# Tuning a helical minibinder against a predicted acyl dehydratase

The starting design is a 66-residue minibinder with two helices and a C-terminal tail. Its target is a predicted acyl dehydratase from Bacteroidota.

Target sequence: MNKFISKLNEGDTYHELFSYSQKDVDNFAEISGDKNPIHLDEVYASKSIFGRRIVHGYLGTSIFSKVFATNFPGEGTIYLKQDLKFLKPMYADQQYKAYFLVKDIRLNKHRALVLTEIFDSDATLVVSGEALIQNRNFII

Starting design: QEEQKELKAILKAIFNASSYLQELYDSNDDLSPSTQEAIQSYIQDLDRAMYKISKLVYADVDKAYV

The predicted pose of the binder on its target:
């Protein structure tokens, strides 16, 4: 019916549009302790090469963890490994697309190797990466 | 350089088409089961094409950051 799946297969794709607010960034700084002024202080950031505050890389990529646990494949996902390249900054209140493609399935261990990428609204690659996940409910 | 701009334009077109099909699927409650399945299949095809083309557009990105 919708994007809900019953089983994860090699070659399957998923995408999700998302955005983070500055409030989300502020909350992440508090929880994580990463209070680098590049994320929080507009005057400081305005003097940087970015020209404005930027979203924490790990907050931006937390969308991958959300998706694995909810929609692709869903409940029961164990996150085993993640490679990431932070190619361009992300900004609050801008729309991004999280993109997923299943590259490989290992049924005997219920594991999948999944391409994880983030694009901006102009289809510019912002984050590249790859995850290894395990899920006994959907990788069957 | 000119090739990269053309490939990026194609990538953006596919990127947008995939998003539009997803929106059509999500916003239309009256689609038949066969139409729903077809749209989901088309989204998959576009997303796989997006992956292949993005590899061409961003092939040198890994080199540029090293």
């Amino acid at each position: 019916m919708n994007k809900f799946i019953s089983k994860l297969n090699e070659g399957d794709t998923y995408h999700e549009l998302f955005s983070y607010s500055q409030k989300d960034v502020d909350n992440f700084a508090e929880i994580s302790g990463d209070k680098n002024p590049i994320h929080l202080d507009e005057v400081y950031a305005s003097k940087s090469i970015f020209g404005r505050r930027i979203v924490h890389g790990y907050l931006g990529t937390s969308i991958f963890s959300k998706v694995f646990a909810t929609n692709f494949p869903g409940e029961g996902t164990i996150y085993l490994k993640q490679d990431l390249k932070f190619l361009k900054p992300m900004y609050a209140d801008q729309q991004y697309k999280a993109y997923f493609l299943v590259k490989d399935i290992r049924l005997n261990k219920h594991r999948a190797l999944v391409l994880t990428e983030i694009f901006d609204s102009d289809a510019t690659l912002v984050v590249s990466g790859e995850a290894l996940i395990q899920n006994r409910n959907f990788i069957i | 350089q000119e090739e990269q701009k053309e490939l990026k334009a194609i990538l953006k077109a596919i990127f947008n088409a995939s998003s539009y099909l997803q929106e059509l699927y999500d916003s239309n409650d009256d689609l038949s089961p066969s139409t729903q399945e077809a749209i989901q299949s088309y989204i998959q095809d576009l997303d796989r094409a997006m992956y292949k083309i993005s590899k061409l557009v961003y092939a040198d990105v890994d080199k540029a950051y090293v």

Every structure here, like every gain, loss and neutral effect, is a computational estimate rather than a measurement.

The helices lie against the target's strands and adjoining loops. On helix 1, binder K8, K12 and F15 meet the target's S121–T124 loop. Helix 2 hydrogen bonds to target G11, T13 and H15 and covers a hydrophobic patch around Y99, L101 and F119. The tail reaches target K85 and L87.

Each candidate is built from, and compared with, the working design, meaning the best sequence so far. Substitutions are always in the binder.

## L11D and Q40R

Binder L11, on helix 1, grazes target A123, while Q40, on helix 2, hydrogen bonds to the backbone of target M1. According to the prediction, L11D with Q40R makes the binder worse at holding the target. No reliable pose emerges, so the cause is unclear, though aspartate may be poorly suited beside a nonpolar alanine.

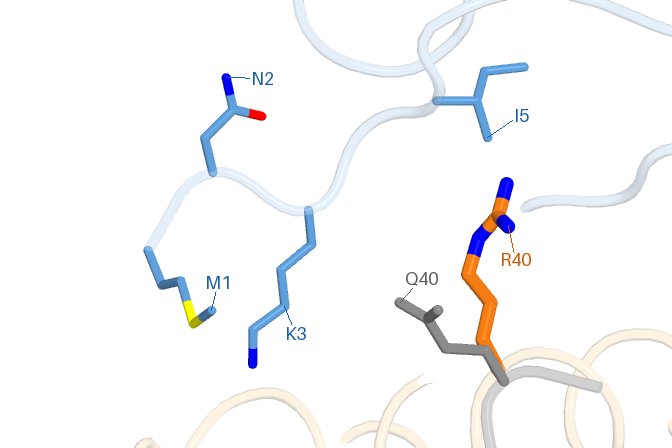
Q40R near target M1, N2, K3 and I5, with the old side chain gray, the new one orange and target residues blue. Here and below, any dashes link polar atoms that lie close in one sampled model; a bond that most other predictions lack is treated as absent in the text.

## F15E and Y51S

Binder F15 rests against target K97, F119, S121 and A123, and binder Y51 covers target Y99, L101 and L115. The computed outcome of F15E with Y51S is a large loss of engagement. The binder cannot be placed confidently, plausibly because removing both rings strips away much of its hydrophobic contact.

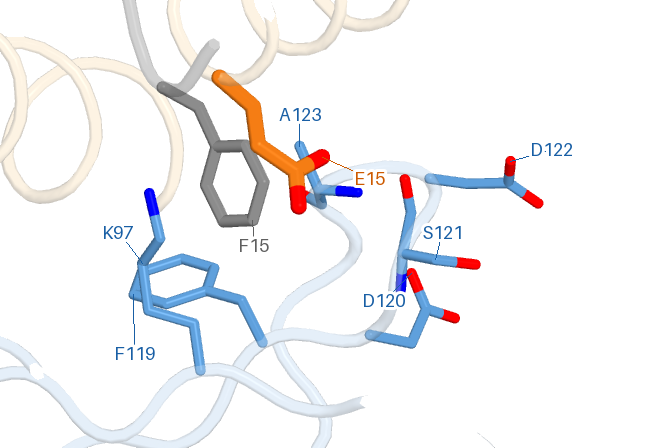
F15E beside target K97, F119, S121 and A123.

## S18D and D47H

Binder S18 and D47, on different helices, both hydrogen bond to target H15, and D47 also bonds to target T13. The sequence containing S18D and D47H is predicted to bind much more loosely. Its pose is uncertain, but moving a charge and adding a ring may disrupt this polar network.

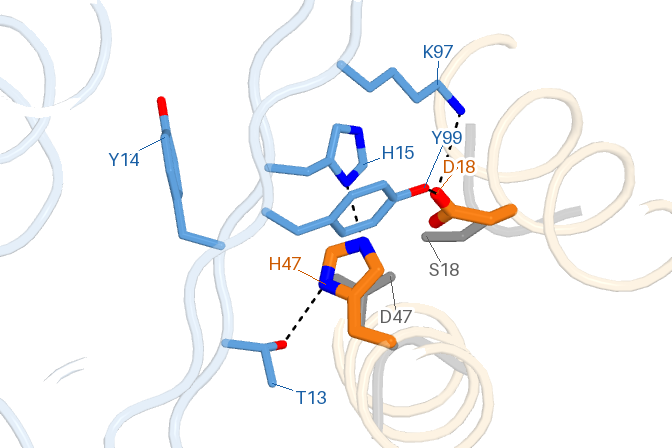
D47H and S18D near target T13, H15, K97 and Y99.

## F15Q and Y65F

Binder F15 lies against target K97 and F119, while Y65, in the tail, leans on target L87. If F15Q with Y65F is tested, it is expected to come out about level with the working design, which stays unchanged. Q15 leaves F119 but hydrogen bonds to the backbone of target D120, and F65 shifts to target K85. The new bond may offset the lost packing.

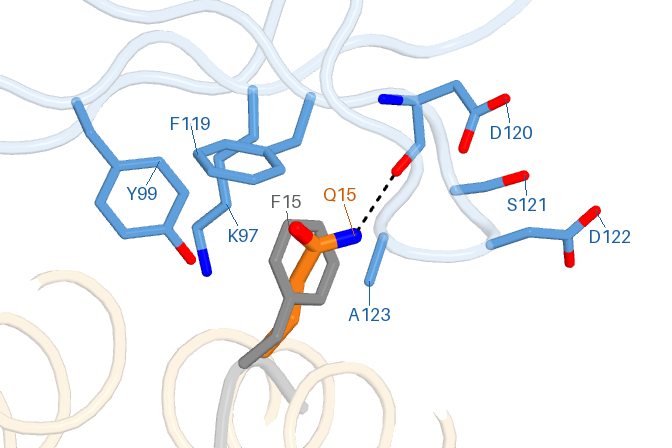
F15Q among target K97, F119, D120 and A123.

## R48D and M50R

On helix 2, R48 hydrogen bonds to the backbone of target G11, and M50 contacts target Y99 and F119. All told, the R48D and M50R variant is predicted to bind far more weakly. There is no dependable pose, but aspartate cannot replace arginine as a hydrogen bond donor, and R50 may bury a charge near target K97.

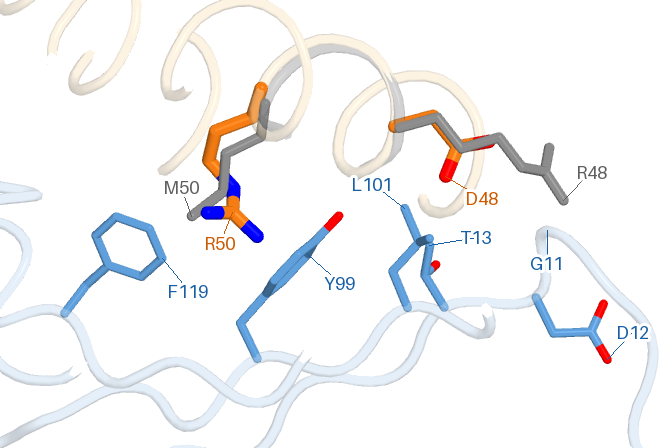
M50R and R48D, laid onto the earlier design's pose, near target G11, D12, Y99 and F119.

## K12G and Y58V

Binder K12 forms a salt bridge with target D122. Y58, just beyond helix 2, hydrogen bonds to the backbone of target A123 and L125. For predicted binding, K12G with Y58V is highly detrimental. No convincing complex forms, perhaps because neither replacement can keep these holds on the target loop, and glycine may also weaken helix 1.

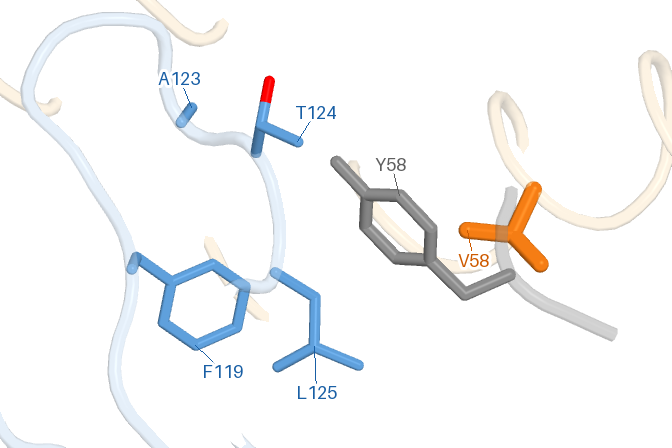
Y58V beside target F119, A123, T124 and L125.

## F15M and Q40F

Binder F15 sits against target K97, F119, S121 and A123, while Q40 bonds to the backbone of target M1. According to the prediction, F15M with Q40F makes the binder far better at holding the target, and this becomes the working design.

M15 keeps most of the old contacts and adds target Y99. F40 nestles against target N2, F4 and I5, while binder Y25 and Q36 gain contacts with target F4 and K3, respectively. This broader grip on the N-terminus is a likely reason, although neither substitution is tested alone.

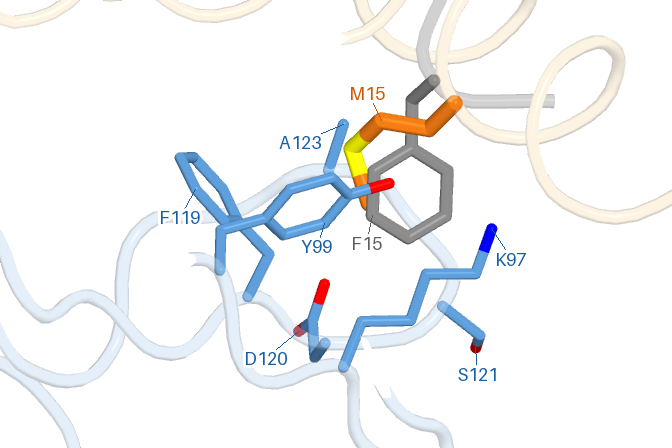
F15M among target K97, Y99, F119 and A123.

## L11F and Y65Q

Binder L11 now rests on target A123, and Y65 brushes target K85. The computed outcome of L11F with Y65Q is a large loss of engagement. With no trustworthy pose, the explanation stays open, though phenylalanine may be too bulky beside the target loop.

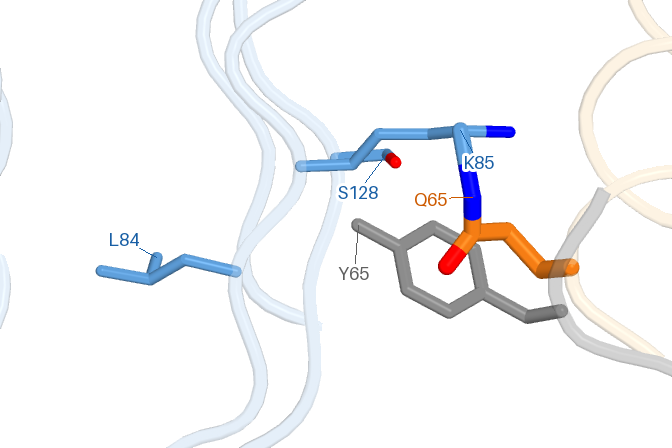
Y65Q near target L84, K85 and S128.

## R48Q and Y58L

Both original side chains bond to the target's backbone, R48 at G11 and Y58 at A123 and L125. The sequence containing R48Q and Y58L is predicted to bind much more loosely. Its placement is unresolved, but glutamine may fall short of G11, and leucine has no hydroxyl to offer.

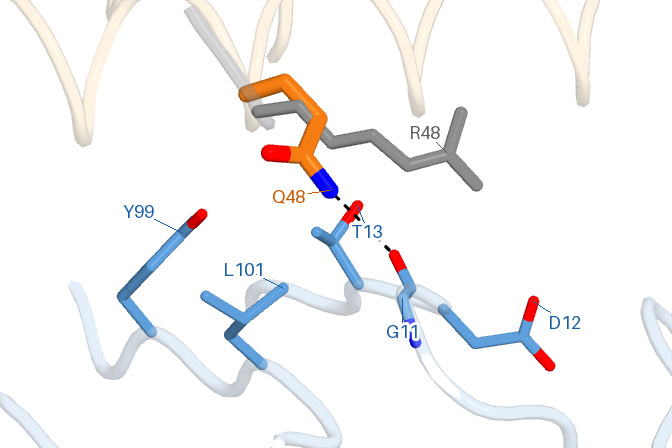
R48Q near target G11, D12 and T13.

## F40I and S54G

On helix 2, F40 contacts target N2, F4 and I5, and S54 touches target F119. If F40I with S54G is tested, it is expected to come out behind the working design. I40 only skims target K3, G54 makes no lasting contact, and binder Q36 lets go of the N-terminus. Isoleucine probably lacks the ring's reach, and glycine may loosen the helix.

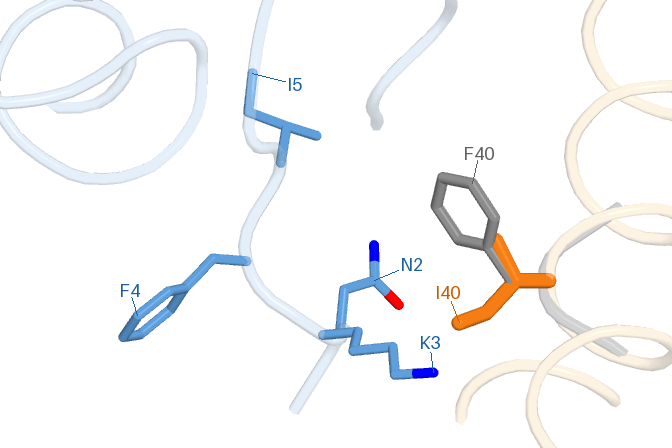
F40I beside target N2, K3, F4 and I5.

## P33E and M50Q

P33, early in helix 2, lightly touches target F4, while M50 lies against target Y99 and F119. All told, the P33E and M50Q variant is predicted to bind more strongly, and both substitutions are carried forward.

E33 settles against F4, and Q50 keeps Y99 while hydrogen bonding to target K97, although binder S18 and S19 lose their hydrogen bonds to the target. A neutral amide may suit this border between aromatic and charged residues, and the closer contact at 33 could also contribute.

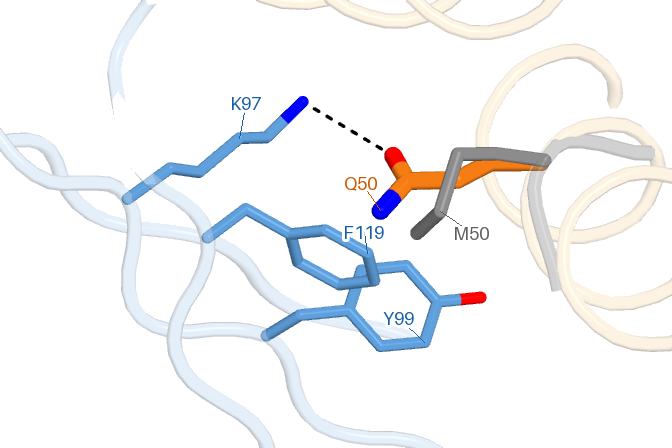
M50Q beside target K97, Y99 and F119.

## E23Q and E37R

E23, on helix 1, has no persistent target contact, and E37, on helix 2, lies against target F4. For predicted binding, E23Q with E37R is roughly neutral, and neither is kept. Q23 just reaches target L17, and R37 still contacts F4, suggesting that this contact depends more on the side chain's carbon stem than on its charge.

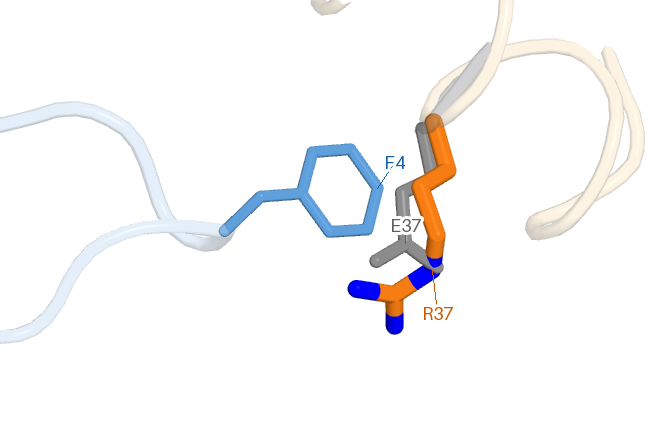
E37R beside target F4.

## D47N and A64G

Binder D47 hydrogen bonds to target T13 and H15, while A64, in the tail, contacts target L87 and K88. According to the prediction, D47N with A64G leaves the binder about as good at holding the target, so the working design stands. N47 preserves the aspartate's contacts, and G64 disengages. Position 47 seems to need shape and hydrogen bonding more than charge.

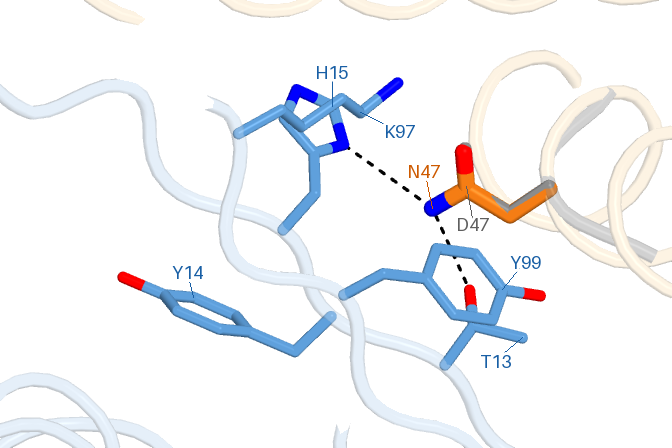
D47N among target T13, H15 and Y99.

## L11T and Y65E

Binder L11 contacts target A123, and Y65 now lies along target K85, F86 and L87. The computed outcome of L11T with Y65E is a loss of engagement. T11 still meets A123, but E65 finds no stable partner, so the missing aromatic packing is a plausible cause.

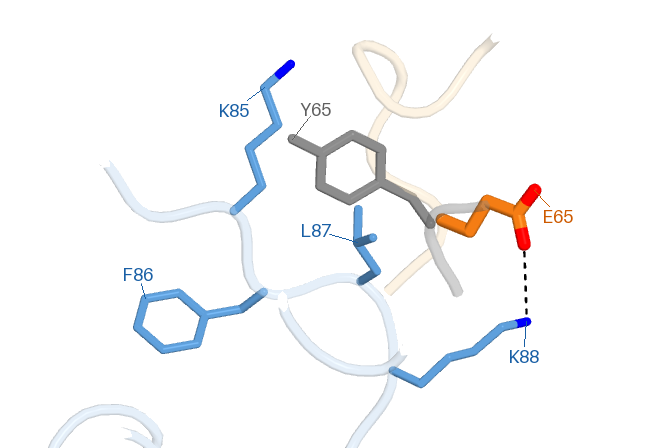
Y65E near target K85, F86, L87 and K88.

## Q44L and Y51F

Binder Q44 hydrogen bonds to both backbone and side chain of target T13, and Y51 contacts target L101 and L115. The sequence containing Q44L and Y51F is predicted to bind much more loosely. F51 retains its packing and adds target Y99, whereas L44 hardly reaches T13. The lost hydrogen bonds are the likelier cause, though the tyrosine hydroxyl could matter too.

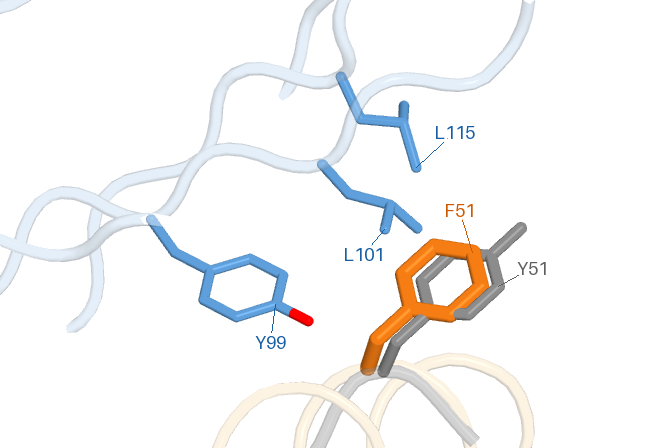
Y51F against target Y99, L101 and L115.

## K8R and Q44A

Binder K8 hydrogen bonds to target T124, and Q44 to target T13. If K8R with Q44A is tested, it is expected to fall far behind the working design. R8 keeps T124 and adds a bond to the backbone of target D122, but A44 scarcely meets T13. This again points to the glutamine at 44 as an anchor.

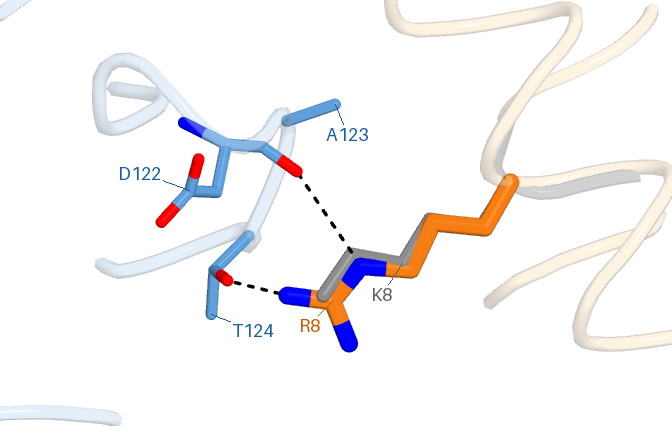
K8R beside target D122, A123 and T124.

## S18D and R48N

Binder S18 now only brushes target H15 and K97, while R48 bonds to the backbone of target G11. All told, the S18D and R48N variant is predicted to bind far more weakly. D18 gains a salt bridge with K97, but the shorter N48 loses the G11 bond, and binder M15 loses its backbone bond to K97. Either substitution could be responsible, and a new salt bridge evidently guarantees little.

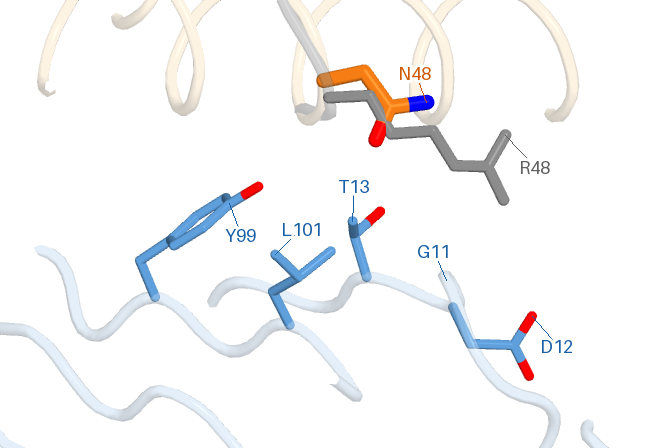
R48N near target G11, T13, Y99 and L101.

## M15F and F40Q

These substitutions restore the starting residues. Binder M15 contacts target K97, F119 and A123, and F40 contacts target N2, F4 and I5. For predicted binding, M15F with F40Q is highly detrimental. F15 matches the methionine's contacts, but Q40 finds no steady hold, and binder Y25 releases N2 and F4. This suggests that position 40 matters more.

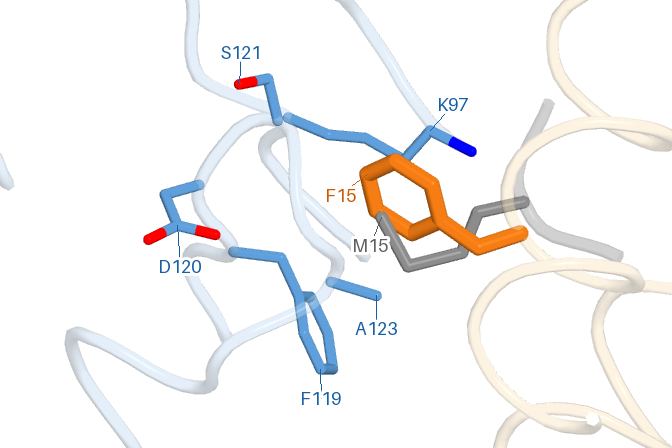
M15F among target K97, F119 and A123.

## S19I and V66D

S19, on helix 1, grazes target H15, L17 and K97. The terminal V66 forms a backbone hydrogen bond with target L87 and touches K88. According to the prediction, S19I with V66D makes the binder about as good at holding the target, and neither is kept. I19 presses against L17 and K97 while D66 detaches, so the effects may cancel.

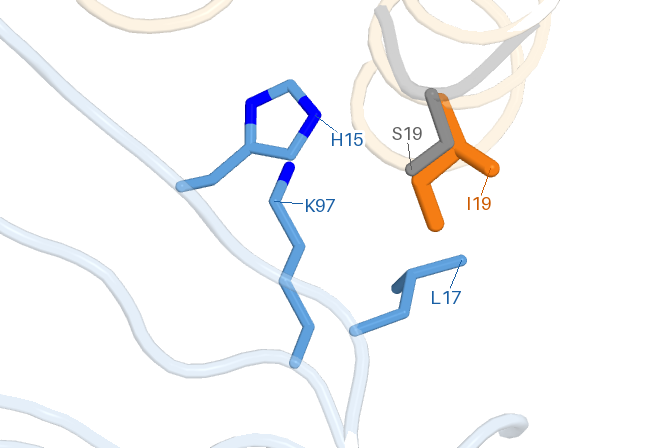
S19I beside target H15, L17 and K97.

## The final design and what the target wants

The best design overall carries F15M, P33E, Q40F and M50Q. It has a confidently modelled interface and is predicted to bind far better than the start.

Final design: QEEQKELKAILKAIMNASSYLQELYDSNDDLSESTQEAIFSYIQDLDRAQYKISKLVYADVDKAYV

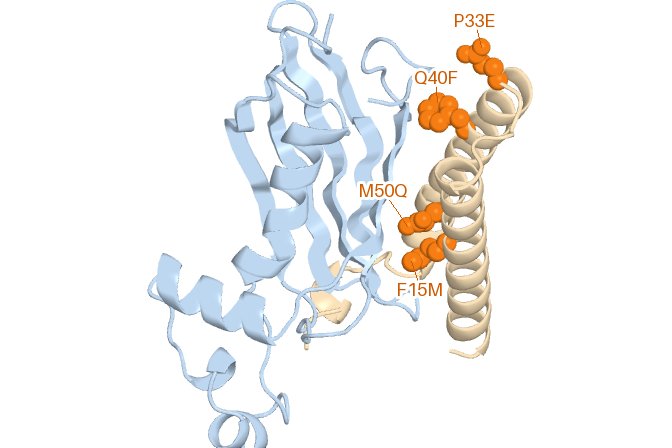
The whole final complex, with the target pale blue, the binder pale orange and side chains that differ from the start as orange spheres.

Because substitutions come in pairs, preferences at single positions are inferences. The predictions favor phenylalanine at binder position 40 against the target's N-terminus, supported by Y25 and Q36. Along helix 2, they favor glutamine at 44 for target T13, aspartate or asparagine at 47 for target T13 and H15, and arginine at 48 for target G11. Glutamine suits position 50 near target K97, and tyrosine at 51 covers the hydrophobic patch.

Around the target's D122–L125 loop, the predictions favor keeping binder L11, K12 and Y58, with methionine at the more tolerant position 15. A ring at 65 appears useful, while 23, 37, 64 and 66 seem forgiving. They disfavor shortening the hydrogen bonding anchors or making them nonpolar, removing the rings at 40, 51 and 58, placing aspartate at 11 or 18, and introducing glycine where the helices meet the target.